Researcher: The target is ribonuclease H from Phycodnaviridae: MIEAYTDGSCLGNPGPGGWAYIINKDPKVEDSGGKRITTNNVMEMTAIIKVLEKCLELGITSIRVFTDSNYVRMGLTEWSKNWERNNWKTSTGGDVKNKEEWVKMIELMRKFEIVDIKWVKAHNGNKNNEYVDKLARDYAYLFSKK

The starting minibinder is: QELSEEEREQYEKDLAKLYDYQAEAFDEYQNAGISKERIDEFFESGPSPSLPPRERLRALKALVDKALEEKAAQ

Predicted starting complex, target first:
């Protein structure tokens, strides 16, 4: 199964942020981007959204995606079914925070034969995780300049 | 034993509050400057998922309060 690595970074919360991914295939595919004002959680989610979009563009329908975001893990494994059942409303009746990102991610995942999201600890010595972390941080730094 | 309609409604209400709090706590920790490692620890070793949602929420709030107190003492 093809493996992908993702990371998001933000210099402040909210603040300038970056996202990045690698699809570990031959030739290797990578991309990165950012936003002047965003959050770390949104950048983590954006990295996954972007890699899934690219996979579909490339005709890849079975993918293993590594992330170090517990926010994504909890959302996909705990929160999303309840939020979907409640029409993405919080207990006080407002929209769930980051609803658009959650809905987009889940809709994309449903287009795949297999999406295997693997949670890994940050800074765990894996060279691919370290590289995407650097790409995301570099883009965040780019937006922090003026 | 099946839950009454009232008990089911209360369970779902308590669960929704727990999930809302968990999601909001990520932002609150990050804004306070609590490290990712500390945040991950809270969600990896937090209250047992077998506890009722109301008790999970109470225990989680206590853990968050402790972490914020420790950060403020730095």
């Amino acid at each position: 199964m093809i493996e992908a690595y993702t990371d998001g970074s933000c210099l402040g919360n909210p603040g300038p942020g970056g996202w990045a991914y690698i699809i570990n295939k031959d030739p290797k595919v990578e991309d990165s981007g950012g936003k002047r004002i965003t959050t770390n959680n949104v950048m983590e989610m954006t990295a996954i959204i972007k890699v899934l979009e690219k996979c579909l563009e490339l005709g890849i329908t079975s993918i293993r995606v590594f992330t170090d975001s517990n926010y994504v893990r909890m959302g996909l494994t705990e929160w999303s079914k309840n939020w979907e059942r409640n029409n993405w409303k919080t207990s006080t009746g407002g929209d769930v925070k980051n609803k658009e990102e959650w809905v987009k991610m889940i809709e994309l995942m449903r287009k795949f034969e297999i999406v295997d999201i693997k949670w890994v600890k940050a800074h765990n010595g894996n060279k691919n995780n370290e590289y995407v972390d650097k790409l995301a941080r570099d883009y965040a730094y780019l937006f922090s300049k003026k | 034993q099946e839950l009454s309609e009232e008990e089911r409604e209360q369970y779902e209400k308590d669960l929704a509050k727990l999930y809302d709090y968990q999601a909001e706590a990520f932002d609150e920790y990050q804004n306070a400057g609590i490290s990712k490692e500390r945040i991950d620890e809270f969600f990896e070793s937090g209250p047992s998922p077998s506890l009722p949602p109301r008790e999970r929420l109470r225990a989680l709030k206590a853990l968050v309060d402790k972490a914020l107190e420790e950060k403020a003492a730095q």

Modeller: None of these binders has been made or tested, so every structure and outcome is a prediction.

Researcher: Is predicted binding tighter or looser after A23V/D40E/E44D in the binder?

Modeller: Neither, really, so we keep the starting design. Valine rests on target W79 and W83, as alanine does. Binder position 40 trades its hydrogen bond to target N70 for contact with W119, while binder K36 gains salt bridges. Gains and losses may cancel.

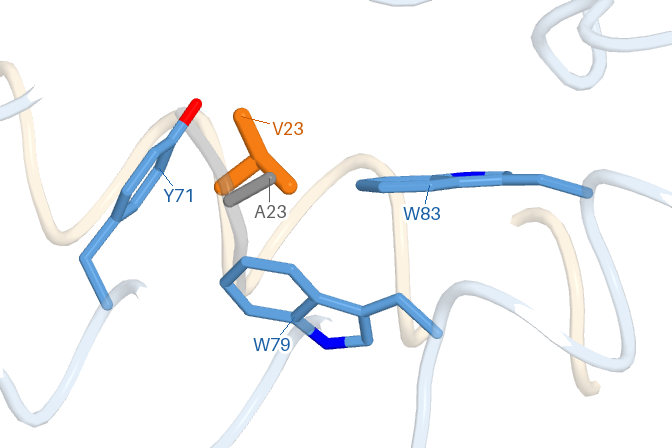
A23V beside target Y71, W79 and W83, with the old side chain gray, the new orange and target residues blue. These views use one predicted model apiece and draw its polar contacts as dashes; the discussion ignores those that don't recur across predictions.

Researcher: Is modelled affinity lower or higher after Q22M/A23G/D65E?

Modeller: Lower. Methionine still touches target W79 but loses glutamine's hydrogen bond to it, and glycine hardly reaches W79 and W83. Either loss could matter; binder position 65 has no lasting target contact.

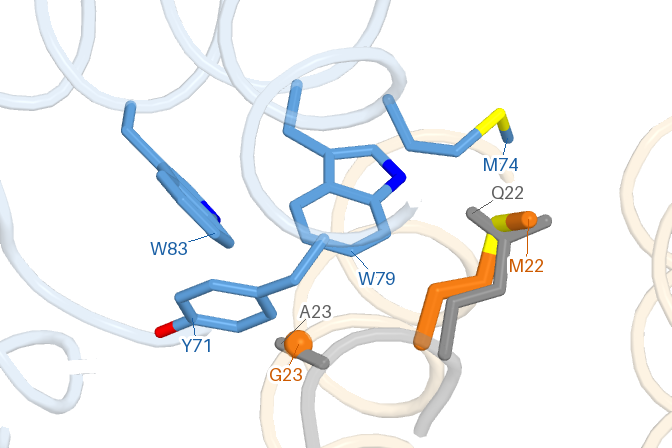
Q22M and A23G with target Y71, M74, W79 and W83.

Researcher: Is the Y19W/D20G/Q22W mutant predicted to bind more strongly or more weakly?

Modeller: Far more weakly. The original residues engage target E78, W79, N82, T90 and S91. The mutant cannot be placed reliably, so there are no new contacts to explain the drop.

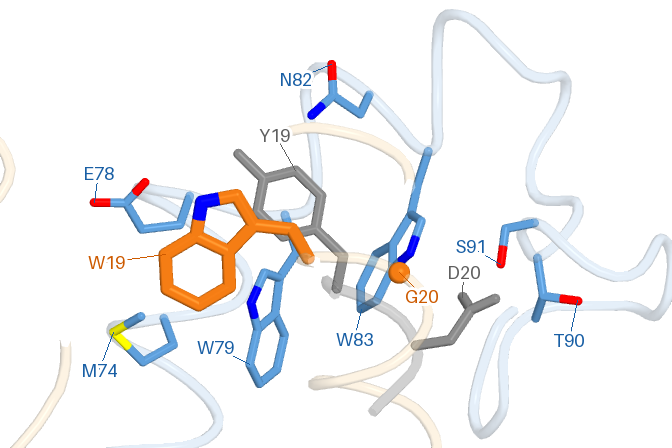
Y19W and D20G with target E78, W79, N82, T90 and S91.

Researcher: Should we expect tighter or looser binding from K17T/A23L/F26Y?

Modeller: Looser. Leucine adds contacts with target Y71 and K97, but tyrosine loses phenylalanine's hold on M74 and W79. Binder position 17 only grazes target S91 either way.

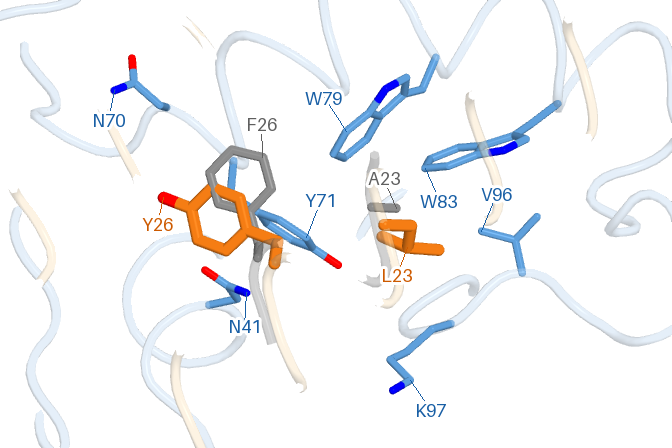
F26Y and A23L among target N70, Y71, W79, W83 and K97.

Researcher: With A23L alone, is computed affinity lower or higher?

Modeller: Lower. Leucine keeps alanine's contacts with target W79 and W83 and again adds Y71 and K97. More contact need not mean a better fit: leucine may be too bulky for this aromatic recess.

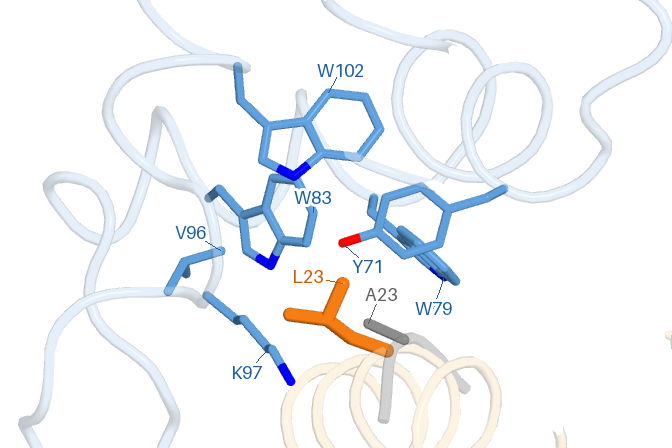
A23L among target Y71, W79, W83 and K97.

Researcher: Which describes predicted binding for Q22L, stronger or weaker?

Modeller: Weaker. Leucine lies against target W79 but cannot hydrogen-bond to it, and target M74 switches from binder F26 to F43. Tryptophan's ring carries an NH donor, which probably makes glutamine's amide a better partner than a purely nonpolar group.

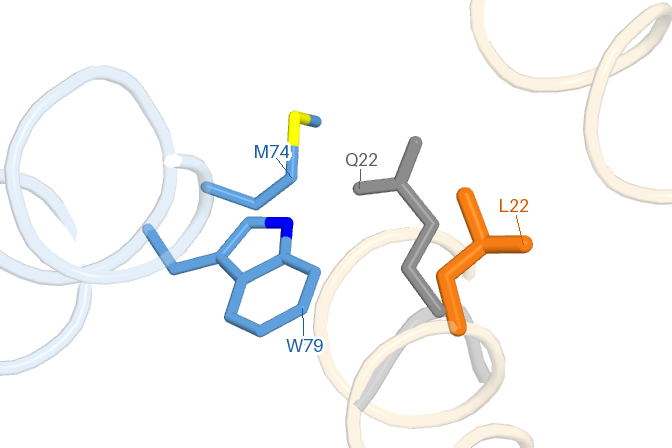
Q22L beside target M74 and W79.

Researcher: Does D20N/D40Q/E44M tighten or loosen modelled binding?

Modeller: It loosens it. Binder position 20 exchanges its hydrogen bonds to target S91 for bonding to W83. Binder position 40 loses its bond to target N70, and methionine leaves W119. The lost hydrogen bonds are plausible causes, though no substitution is isolated.

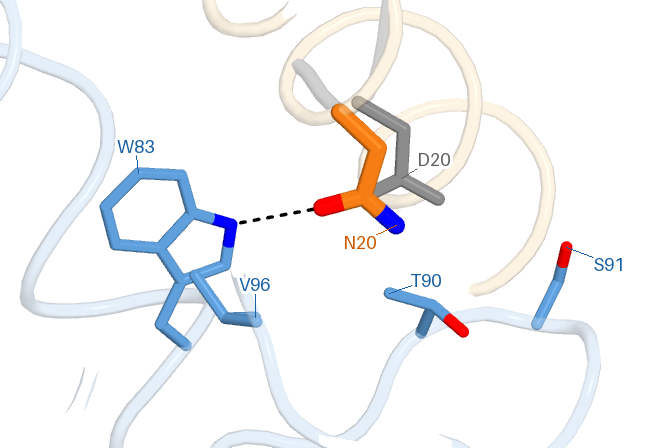
D20N with target W83, T90 and S91.

Researcher: Is expected affinity lower or higher after Y19M/D20S/F26I?

Modeller: Much lower, and no dependable bound arrangement emerges. The mutant removes both aromatic rings that flank target W79, along with the carboxylate that bonds to S91. Losing these together may leave too little to orient the binder's first helix.

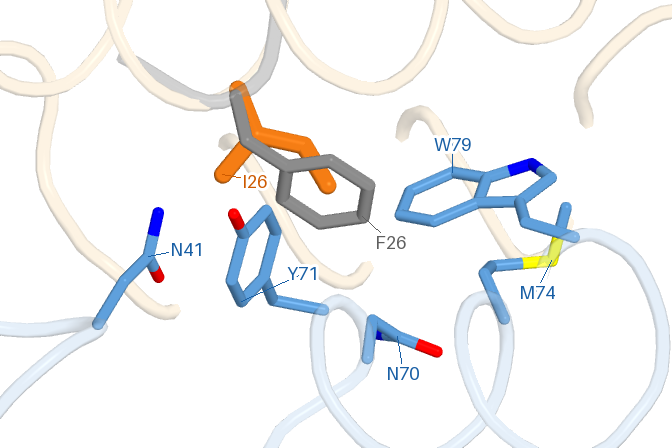
F26I with target N70, Y71, M74 and W79.

Researcher: Stronger or weaker predicted binding for D40I?

Modeller: Weaker. Aspartate hydrogen-bonds to target N70, which the nonpolar isoleucine merely brushes. Binder K36 also loses its contacts with target D68. This edge of the site seems to prefer a polar partner.

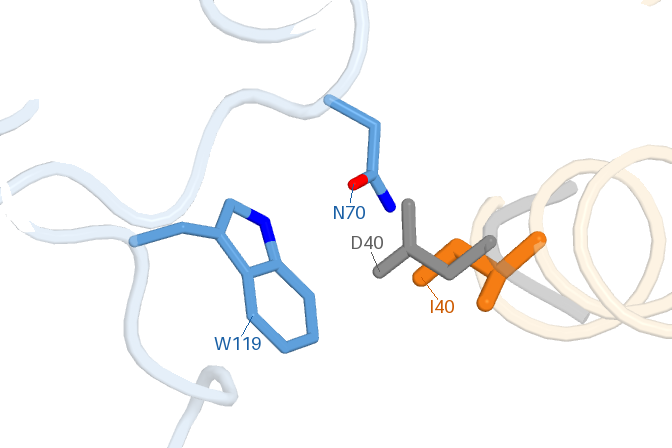
D40I beside target N70 and W119.

Researcher: Is computed binding tighter or looser with A23G/F26R/F43Y?

Modeller: Far looser. Arginine abandons phenylalanine's patch on target N70, Y71, M74 and W79 for N41, which loses its hydrogen bonds to binder D27 and Q30. Glycine scarcely touches the target's aromatic rings. The new tyrosine covers part of the vacated patch, apparently without making up for these losses.

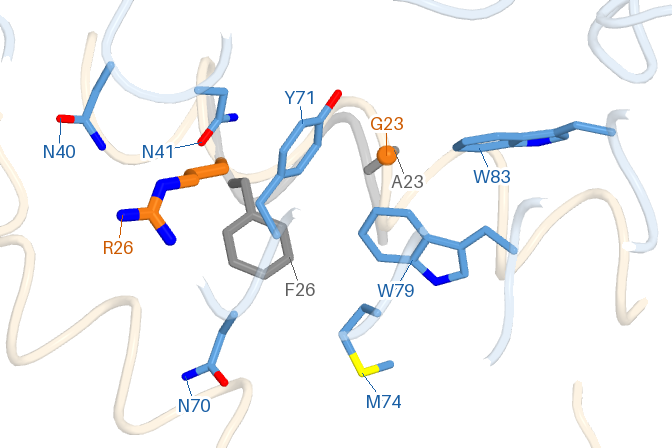
F26R and A23G among target N41, Y71, M74, W79 and W83.

Researcher: Does predicted affinity come out lower or higher for A23M/F26L/D27P?

Modeller: Much lower, so the starting design is still the best design so far. Methionine extends to target V96 and K97, but leucine makes no lasting contact. Proline gives up aspartate's salt bridge to target K97 and hydrogen bond to N41, and may also distort the helix.

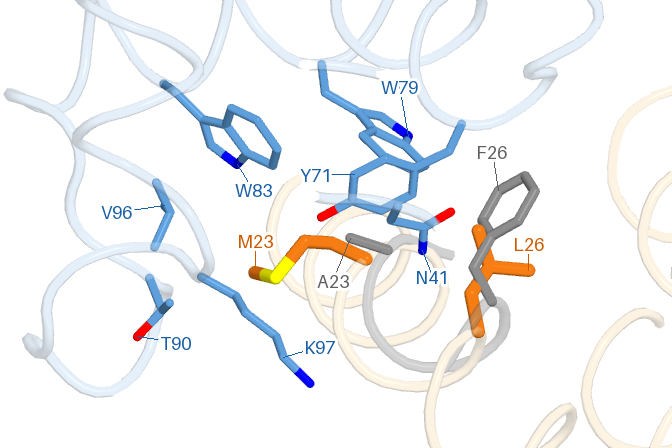
A23M and F26L among target Y71, W79, W83, V96 and K97.

Researcher: Would you call modelled binding stronger or weaker for D20E?

Modeller: Stronger, and this becomes the best design so far. Glutamate keeps the contact with target T90 and the hydrogen bonds to S91's backbone and side chain. Elsewhere, binder E12 gains a salt bridge to target R85, and binder F43 settles against target M74. The longer side chain may hold the loop while letting the binder sit better.

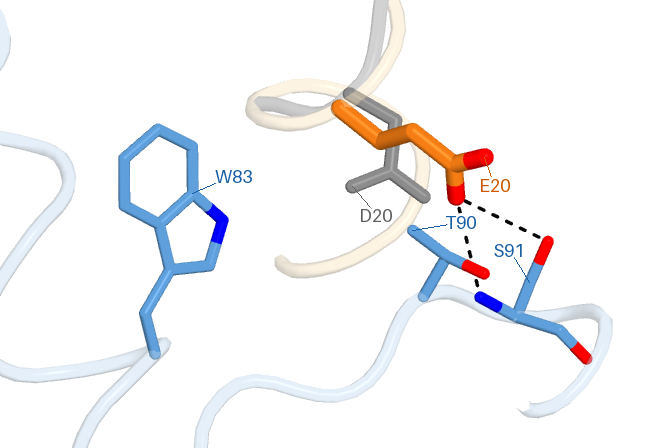
D20E with target W83, T90 and S91.

Researcher: From that design, is predicted binding tighter or looser after E20P?

Modeller: Far looser, with no trustworthy placement on the target. Proline has no carboxylate to offer target S91 and no backbone NH to support the helix, so both the interface and the binder's shape could suffer. We keep E20.

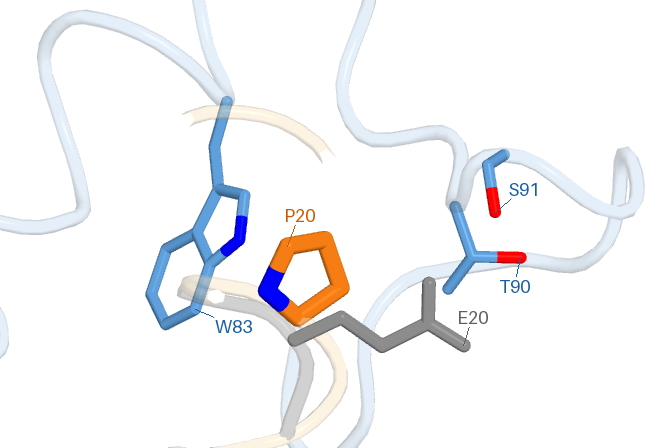
E20P with target W83, T90 and S91.

Researcher: Lower or higher computed affinity with Y19T/F43Y/E44L?

Modeller: Lower. Binder Y19 spans target E78, W79 and N82, whereas threonine touches W79 and W83. Binder F26 also loses target M74. The new tyrosine adds a backbone hydrogen bond to target R73 and leucine meets W119, but these gains seem not to compensate.

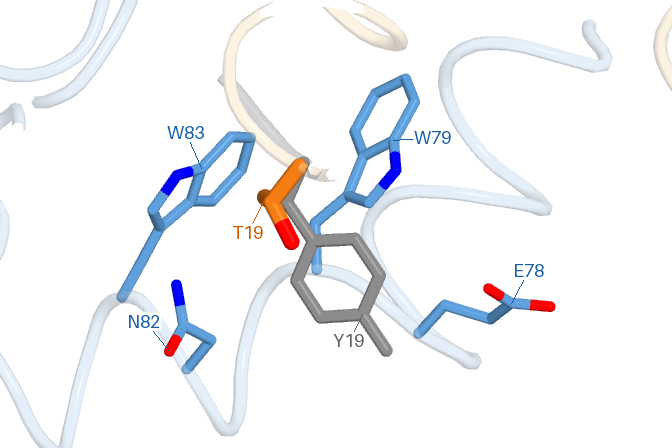
Y19T beside target E78, W79, N82 and W83.

Researcher: Is the A16F/F26Y/F43Y mutant expected to be a stronger or weaker binder?

Modeller: Weaker. The new phenylalanine reaches target N82, N86, T90 and S91, where alanine has little contact, but binder E12 loses its salt bridge. Binder Y26 again lacks contact with target M74 and W79. Its hydroxyl may suit that nonpolar surface poorly, although F26Y is not isolated in either mutant.

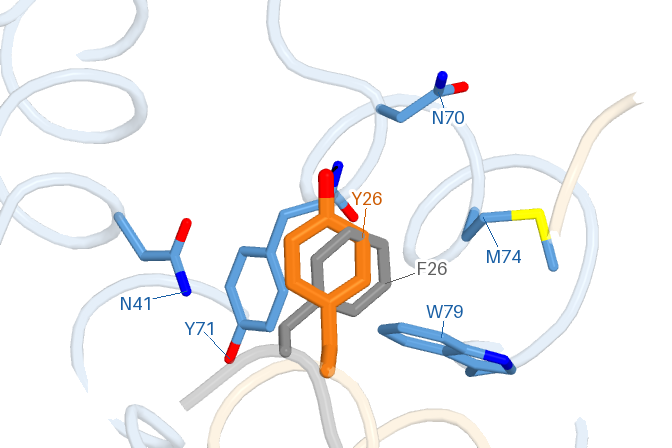
F26Y among target N70, Y71, M74 and W79.

Researcher: Tighter or looser predicted binding after A16G/E28L/E69A?

Modeller: Far tighter, so all three are kept. The contacts do not explain it. Glycine only skims target N82, much as alanine does, and binder positions 28 and 69 have no persistent target contact before or after. No single substitution can take the credit.

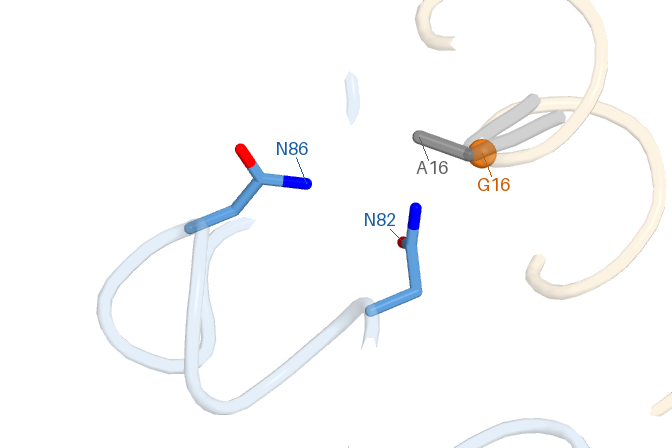
A16G near target N82 and N86.

Researcher: Which design is best overall?

Modeller: The one carrying A16G/D20E/E28L/E69A, predicted to bind far better than the starting design, with a confidently modelled interface: QELSEEEREQYEKDLGKLYEYQAEAFDLYQNAGISKERIDEFFESGPSPSLPPRERLRALKALVDKALAEKAAQ

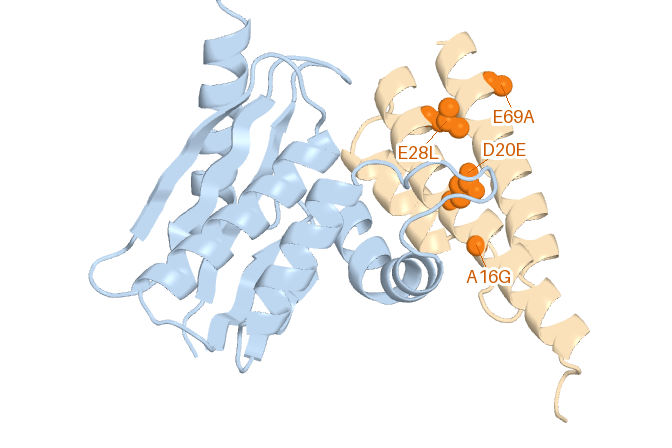
The final complex, with the target pale blue, the binder pale orange and the side chains that differ from the start as orange spheres.

Researcher: What does this target want from a binder?

Modeller: The predictions favor a helix that covers the surface around target W79. On the binder, that means aromatic Y19 and F26, a glutamine at 22 to hydrogen-bond to the tryptophan, and a small side chain at 23, where alanine fits and valine appears tolerated. The case for the two aromatics rests on contacts and combined substitutions.

Around that core, they favor polar partners. Binder position 20 holds target S91, with glutamate preferred over aspartate. Binder E12 and D27 pair with target R85 and K97, binder Q30 and N31 bond to target N41 and N13, and binder K36 and D40 engage target D68 and N70.

They disfavor leucine at binder position 22 or 23, isoleucine at 40 and proline within the interface helix. Every mutant that replaces binder Y19 or F26 also fares worse, even when it gains contacts elsewhere.